# Side-chain replacements in a nanobody against a Fido domain protein

The target is a Fido domain-containing protein from Actinomycetota, and the sequence shown may cover just one domain.

Target sequence: MTDPVEFLDLDDLIALAARLLGDPPPVRDVGLLAAAVARPQTTVGEHDAYPTTWQKAAALLQSVVNNHALIDGNKRLGWLATAVFLEINGRSVANASNEDVYRLVMTVASGPTDLAVIADALEAFAAGDGA

The site combines helices bearing hydrophobic and charged side chains with an acidic loop near the N-terminus. The binder is a 124-residue nanobody.

Starting design: EVQLVESGGGVVQPGRSLRLSCAASGFLVSENAMHWVRQAPGKGLEWIGYIVNLGFTKYNPSLKSLVTISRDDSTNTLYLQMNSLRAEDTAIYYCAKAKPNSNLFSGLRAIEYWGKGTLVTVSS

Folding the sequences together gives this model.
């Protein structure tokens, strides 16, 4: 049984960035931010490119971090947006250790990372007490 | 024991603003998704919006320009700010606690505890 996925939109990301980095947030290219937030909903030939919620979260993290839509704070926004996306879909990663989160985000920022690797890491962060 | 106690309701003139409070006990508002919901006379429940652990808020599109949800973690209190009130905003207003780890797209089905409500009457 699957509930529909709740997605973030551009206004949501701008609001998160403003809270994180100051109002107005330091957006360099709003089109790149819009592209990043839309990526989880990408389809290929009528099928989701990112079929699972974990893969959708991984796509969001990767594109916010690497599209460089902000002057500064892309890594921090990427993680915050990903954590919020998972939480609104019933999957909390709020208790993941700061060190593990840092390592994941730095790995994503360092270059092309297999989306499956990111998705598996996110799922592992949520594993344990599902309460 | 989980308790949610709304306050701040009353009679208010159209066009005015009002802030409702919801005092929570038995859990931390900072660690749970919280909702505001209202019920106008003779109508069903209408979802207003939520705030999640991380502070992200989202609102019913028909109301989003009129309402703001906030919380004060130090007093364990949830707030609903309402602006430019209209007669159709007359309703009982409830705060509500979501089930842990629920998908918030499910809306009212994801709520496990309800407050008793506070009546807001918008009348000249």
């Amino acid at each position: 049984m699957t509930d529909p996925v709740e997605f973030l939109d551009l206004d949501d990301l701008i609001a998160l960035a403003a809270r994180l980095l100051g109002d107005p947030p330091p957006v360099r290219d709003v089109g790149l931010l819009a592209a990043a937030v839309a990526r989880p909903q990408t389809t290929v030939g009528e099928h989701d490119a990112y079929p699972t919620t974990w893969q959708k979260a991984a796509a969001l993290l990767q594109s916010v971090v690497n599209n460089h839509a902000l002057i500064d704070g892309n890594k921090r926004l990427g993680w915050l947006a990903t954590a919020v996306f998972l939480e609104i879909n019933g999957r909390s990663v709020a208790n993941a250790s700061n060190e593990d989160v840092y390592r994941l985000v730095m790995t994503v920022a360092s270059g092309p990372t297999d989306l499956a690797v990111i998705a598996d890491a996110l799922e592992a962060f949520a594993a344990g007490d599902g309460a | 024991e989980v308790q949610l106690v709304e306050s701040g309701g009353g009679v208010v003139q159209p066009g005015r603003s009002l802030r409702l409070s919801c005092a929570a006990s038995g859990f931390l508002v900072s660690e749970n998704a919280m909702h505001w919901v209202r019920q106008a006379p003779g109508k069903g429940l209408e979802w207003i919006g939520y705030i999640v652990n991380l502070g992200f808020t989202k609102y019913n599109p028909s109301l989003k320009s009129l309402v703001t949800i906030s919380r004060d973690d130090s007093t364990n209190t949830l707030y609903l700010q309402m602006n430019s009130l209209r007669a159709e905003d007359t309703a009982i207003y409830y705060c509500a606690k979501a089930k842990p780890n629920s998908n918030l797209f499910s809306g009212l089905r994801a709520i496990e505890y309800w407050g008793k409500g506070t009546l807001v009457t918008v009348s000249s």

Numbering is sequential along each chain and follows no antibody scheme. All structures and binding outcomes here are computed predictions, not measurements. Each step modifies the incumbent, the best design so far, and is compared with it.

## Step 1: Asn103Ser

In the binder's CDR3 loop, Asn103 rests against target Asp3 and Asn89, hydrogen bonding to Asn89 and the Pro4 backbone. How does a shorter polar residue fare?

Result: Predicted binding is stronger, and Ser103 is carried forward. Both hydrogen bonds remain, and binder Phe105 gains contact with target Val5. The smaller side chain may help this version of the loop settle.

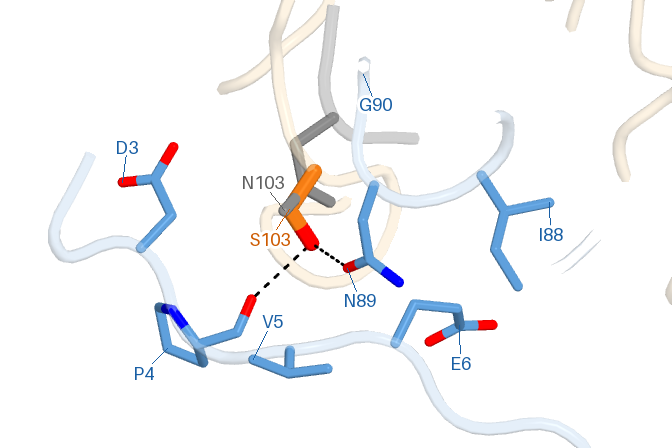
Asn103Ser near target Asp3, Pro4 and Asn89, with the old side chain gray, the new one orange and target residues blue. In every panel, a dashed line is a polar contact in that particular model; the text goes by what most predictions agree on, which may be fewer bonds.

## Step 2: Gly107Arg

Gly107 in CDR3 has no consistent target contact. What does a long, positively charged replacement do?

Result: The variant scores far above the incumbent and takes its place. Arg107 forms a salt bridge with target Glu6, which probably outweighs the loss of binder Lys58's hydrogen bond to the target Phe7 backbone.

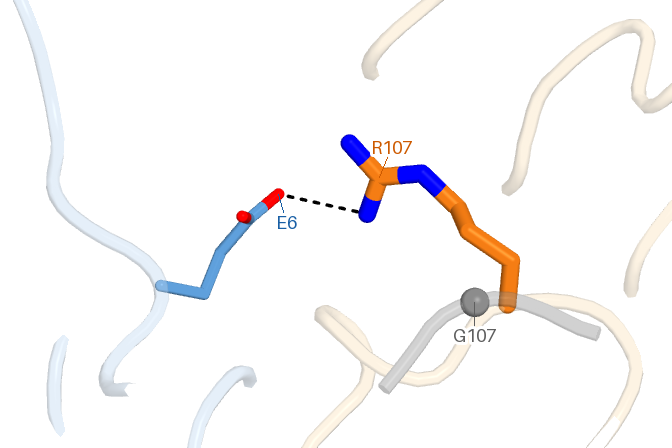
Gly107Arg beside target Glu6.

## Step 3: Val52Ile

Val52, in the binder's CDR2 loop, lies against target Glu87. Does one more carbon matter?

Result: Predicted binding is about the same, so Val52 stays. Isoleucine also reaches target Ile88, but binder Asn53 and Leu54 lose their backbone hydrogen bonds to Glu87. These changes may cancel.

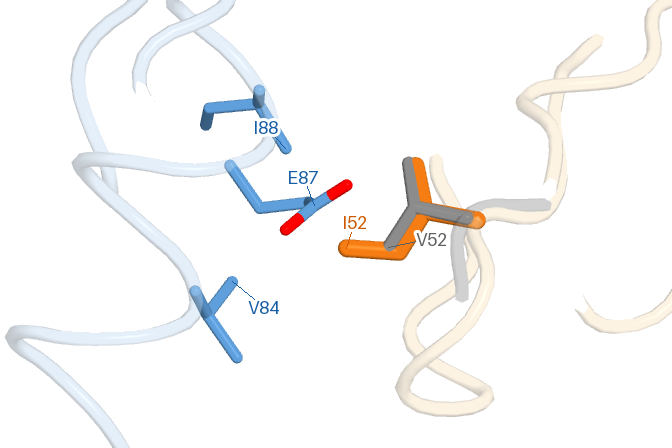
Val52Ile with target Val84, Glu87 and Ile88.

## Step 4: Phe56Leu

Phe56 in CDR2 sits among target Leu8, Asp12, Leu16, Val84 and Ile88. How does leucine compare?

Result: The variant underperforms in silico. Leu56 misses Leu8 and Ile88, and binder Tyr50, Gly55 and Ser103 also lose contacts. The larger ring probably fills this mostly hydrophobic patch better.

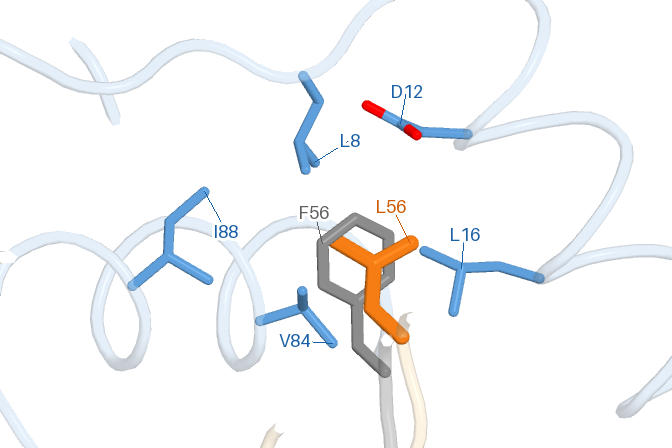
Phe56Leu among target Leu8, Asp12, Leu16, Val84 and Ile88.

## Step 5: Asn53Arg, Leu104Tyr and Arg107His

Binder Asn53 and Leu104 touch target Glu87 and Ile88 respectively, each also making a backbone hydrogen bond, while Arg107 pairs with target Glu6. What if all three change?

Result: Predicted binding is far weaker. Arg53 adds a hydrogen bond to target Ser92, but Tyr104 loses the backbone bond and His107 the salt bridge. Either loss could matter, and this step cannot separate them.

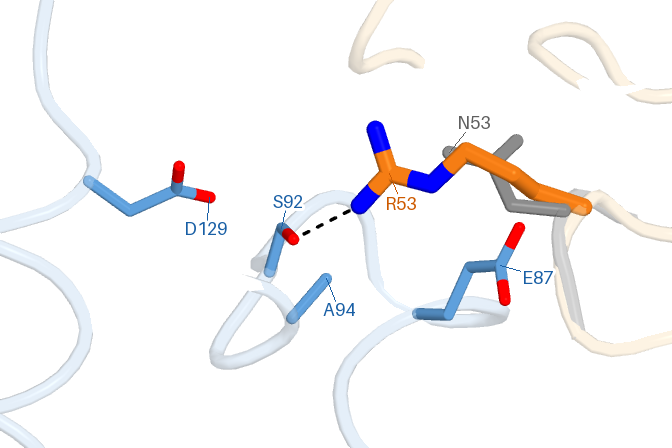
Asn53Arg with target Glu87 and Ser92.

## Step 6: Ser103Asn

In the incumbent, Ser103 touches target Asp3 and Asn89 and hydrogen bonds to Asn89 and the Pro4 backbone. What happens if asparagine returns, now alongside binder Arg107?

Result: The two designs score about level, and Ser103 stays. Asparagine makes both hydrogen bonds, so serine's earlier advantage seems to depend on the surrounding loop.

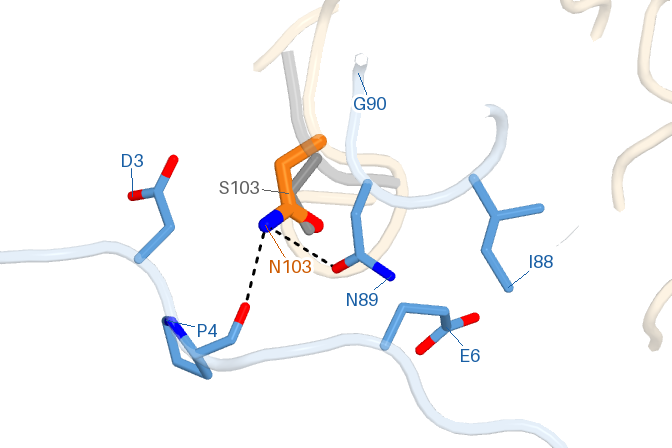
Ser103Asn near target Asp3, Pro4 and Asn89.

## Step 7: Leu54Trp, Lys58Val and Arg107Lys

Binder Leu54 lies against target Ala83, Val84 and Glu87. Binder Lys58 and Arg107 form salt bridges with target Asp12 and Glu6 respectively. How does changing bulk and charge together play out?

Result: By the model, the variant is far less likely to bind, and it cannot be placed reliably on the target. Crowding by tryptophan and the lost charge at 58 are plausible causes, but no replacement is isolated.

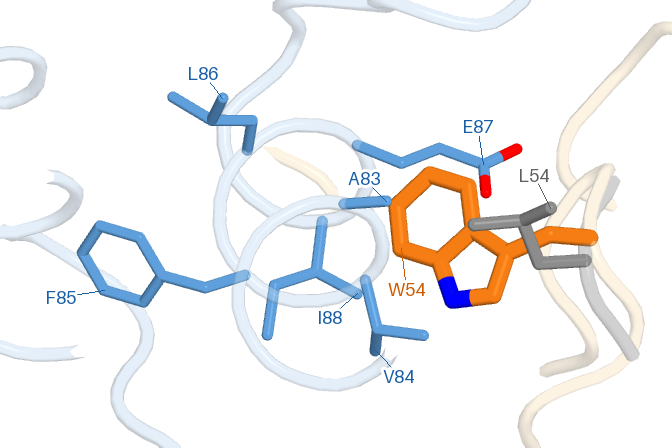
Leu54Trp, overlaid on the incumbent's pose, with target Ala83, Val84 and Glu87.

## Step 8: Ser102Trp

Ser102 in CDR3 only grazes target Ile88, Asn89 and Gly90. What does a large aromatic ring do here?

Result: The variant is far inferior by the score, and its position on the target is uncertain. Despite serine's light contact, there may be no room for tryptophan.

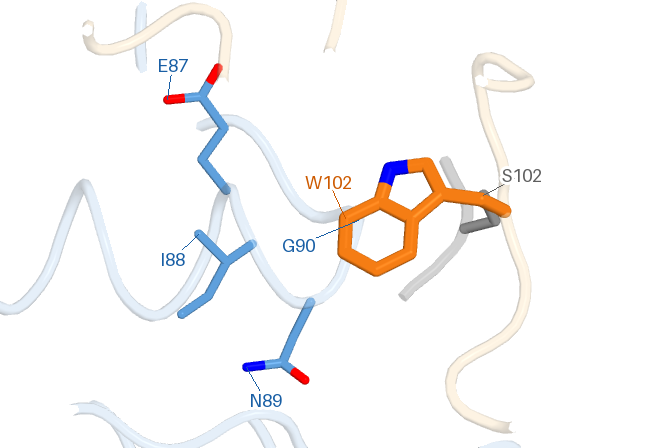
Ser102Trp, overlaid on the incumbent's pose, with target Ile88, Asn89 and Gly90.

## Step 9: Phe105Tyr

Phe105 in CDR3 lies along target Pro4, Val5 and Glu6. Does adding a hydroxyl change anything?

Result: Predicted binding is essentially unchanged, and Phe105 stays. Tyrosine covers the same residues, suggesting that the shared ring does the work.

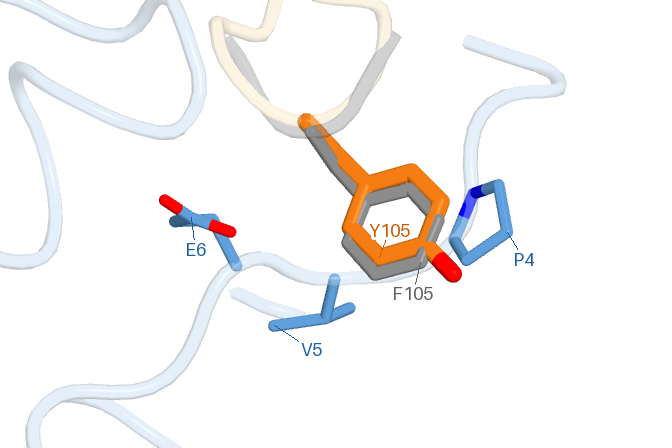
Phe105Tyr along target Pro4, Val5 and Glu6.

## Step 10: Arg107Ile

Binder Arg107 pairs with target Glu6. How does a branched hydrophobic residue compare?

Result: The variant scores far below the incumbent. Ile107 finds no lasting contact, and binder Tyr50 and Ser103 lose hydrogen bonds to the target. Binder Lys58 gains a salt bridge with Glu6, but apparently cannot stand in for arginine.

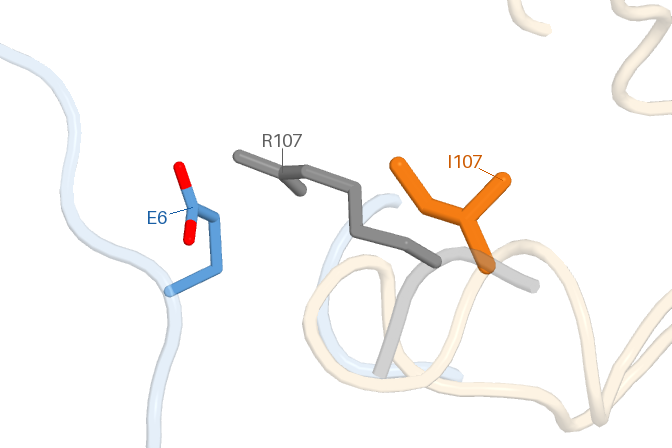
Arg107Ile with target Glu6.

## Step 11: Val52His, Asn53Lys and Ser102Asn

Binder Val52 and Asn53 meet target Glu87, while binder Ser102 skims target Ile88 to Gly90. What follows from enlarging all three?

Result: Predicted binding is far weaker, and no dependable binding arrangement emerges. Crowding is possible, but without reliable contacts the cause remains open.

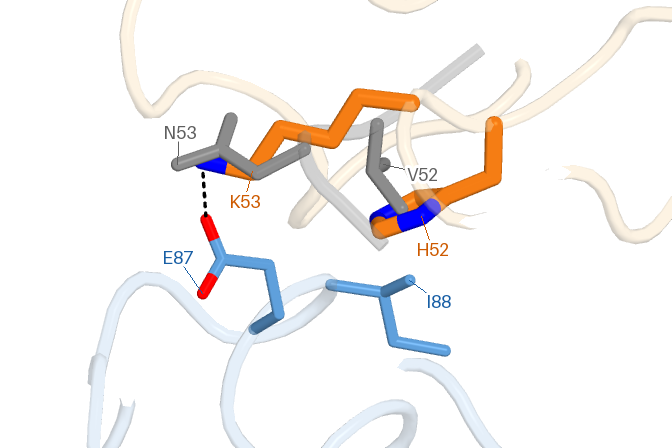
Val52His and Asn53Lys with target Glu87 and Ile88.

## Step 12: Val52Thr, Asn53Arg and Ser102Gly

The same binder positions, facing target Glu87 to Gly90, receive different replacements. How does this set fare?

Result: The variant is inferior by the score. Thr52 adds a hydrogen bond to Glu87, but Arg53 keeps only its backbone bond there, and Gly102 brushes only Gly90. Binder Ser103 and Phe105 lose contacts too, hinting at a shifted CDR3, though no single replacement can be blamed.

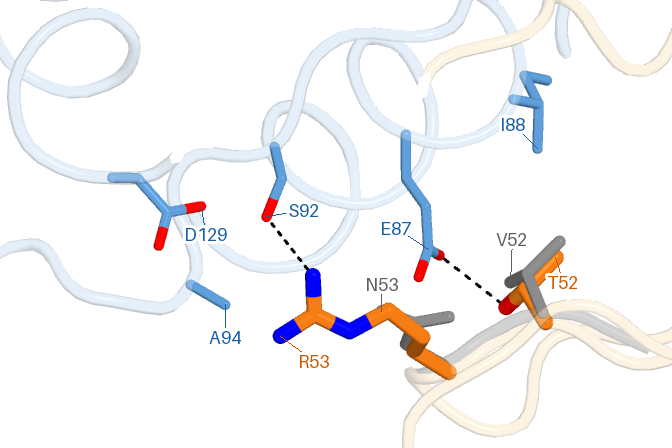
Asn53Arg and Val52Thr with target Glu87, Ile88 and Ser92.

## Step 13: Leu104Ile

Leu104 in CDR3 presses against target Ile88, and their backbones share a hydrogen bond. Does an isomer behave differently?

Result: The variant underperforms in silico by a wide margin. Both Ile88 contacts survive, yet binder Tyr50, Ser103 and Phe105 lose contacts with target Glu6, Pro4 and Val5 respectively. Branching closer to the backbone may alter how the loop sits.

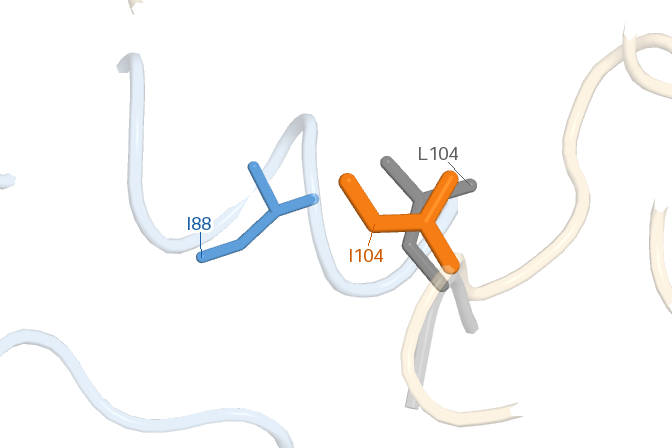
Leu104Ile against target Ile88.

## Step 14: Asn53Arg

Binder Asn53 touches target Glu87 and hydrogen bonds to it through its own backbone. What does arginine do alone?

Result: It scores about level with the incumbent, so Asn53 stays. Arg53 preserves both contacts and adds a hydrogen bond to target Ser92 without evident benefit. The declines in steps 5 and 12 therefore probably involve the other replacements.

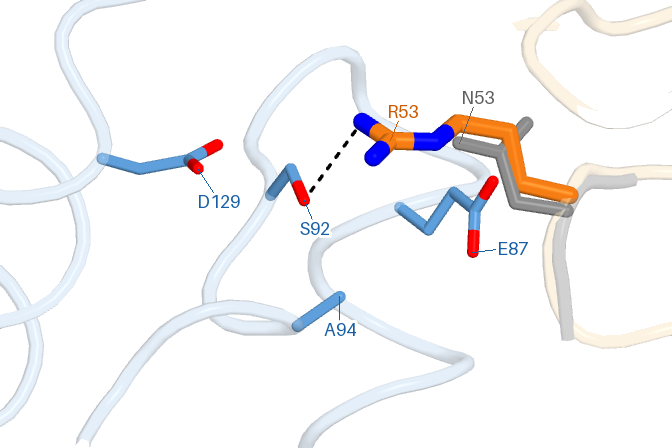
Asn53Arg near target Glu87, Ser92, Ala94 and Asp129.

## Step 15: Val52Ile, Ser103Asn and Ser106Leu

Binder Val52 touches target Glu87, and in CDR3, Ser103 bonds to target Pro4 and Asn89 while Ser106 grazes target Asp3. What do these replacements do together?

Result: The variant outperforms the incumbent in silico, and all three are carried forward. Ile52 reaches target Ile88, Asn103 keeps only the Pro4 bond, and Leu106 brushes Pro4. Binder Tyr50 gains packing against target Glu6, and binder Lys58 bonds to the target Phe7 backbone, while two CDR2 backbone bonds to Glu87 disappear.

Ile52 and Asn103 are each neutral in steps 3 and 6, which points to Leu106 or a combined effect. Leu106 is not tested alone, and its faint contact explains little.

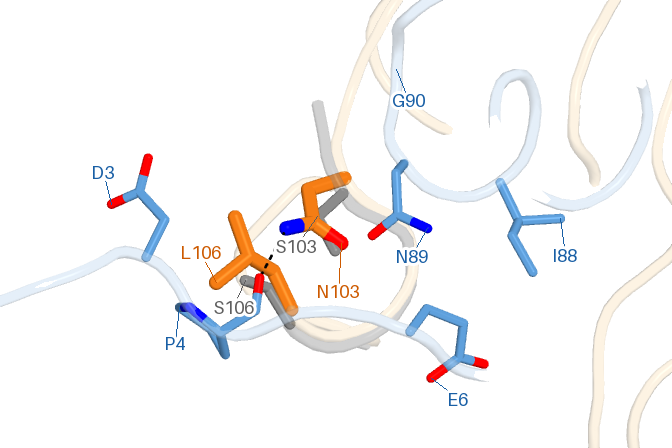
Ser103Asn and Ser106Leu near target Asp3, Pro4 and Asn89.

## Step 16: Lys58Arg

Lys58 in CDR2 touches target Glu6, bonds to the Phe7 backbone and pairs with Asp12. How does a different positive side chain compare?

Result: Predicted binding is weaker, so Lys58 stays. Arginine keeps those contacts and adds a salt bridge with Glu6, while binder Tyr50 loses its packing there. The broader charged group may disturb its neighbors, but the contacts do not fully explain the decline.

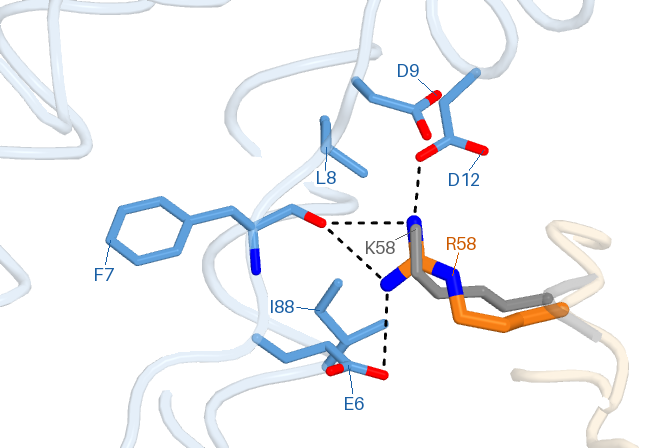
Lys58Arg with target Glu6, Phe7 and Asp12.

## The resulting design

The best design overall is the incumbent from step 15: EVQLVESGGGVVQPGRSLRLSCAASGFLVSENAMHWVRQAPGKGLEWIGYIINLGFTKYNPSLKSLVTISRDDSTNTLYLQMNSLRAEDTAIYYCAKAKPNSNLFLRLRAIEYWGKGTLVTVSS

It differs from the start by Val52Ile, Ser106Leu and Gly107Arg, with position 103 back at asparagine. It scores far above the start, and its interface is predicted with confidence.

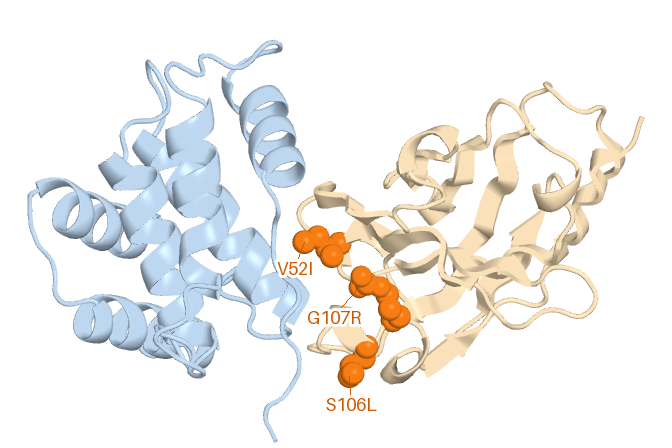
The whole final complex, with the target pale blue, the binder pale orange and side chains that differ from the start as orange spheres.

## What this target wants from a binder

The predictions favor positive charge facing the target's acidic residues. The clearest case is binder Arg107 at target Glu6, and lysine is preferred to arginine at binder position 58, facing Asp12. Framework Lys64 also pairs with target Asp11, though its contribution is untested.

They also favor well-fitted hydrophobic side chains: binder Phe56 in the patch around target Leu8, Leu16 and Val84, and binder Leu104 against target Ile88. Binder Tyr50, Ile52 and Leu54 extend this surface, and either phenylalanine or tyrosine at 105 covers target Pro4 to Glu6. Polar positions allow some choice, with asparagine or arginine at binder 53 and serine or asparagine at 103, depending on context.

The predictions argue against tryptophan at binder 102, isoleucine at 104, shrinking Phe56 to leucine and removing the charge at 107. An extra hydrogen bond or salt bridge does not by itself ensure stronger predicted binding, so each replacement is best judged together with its effect on neighboring contacts.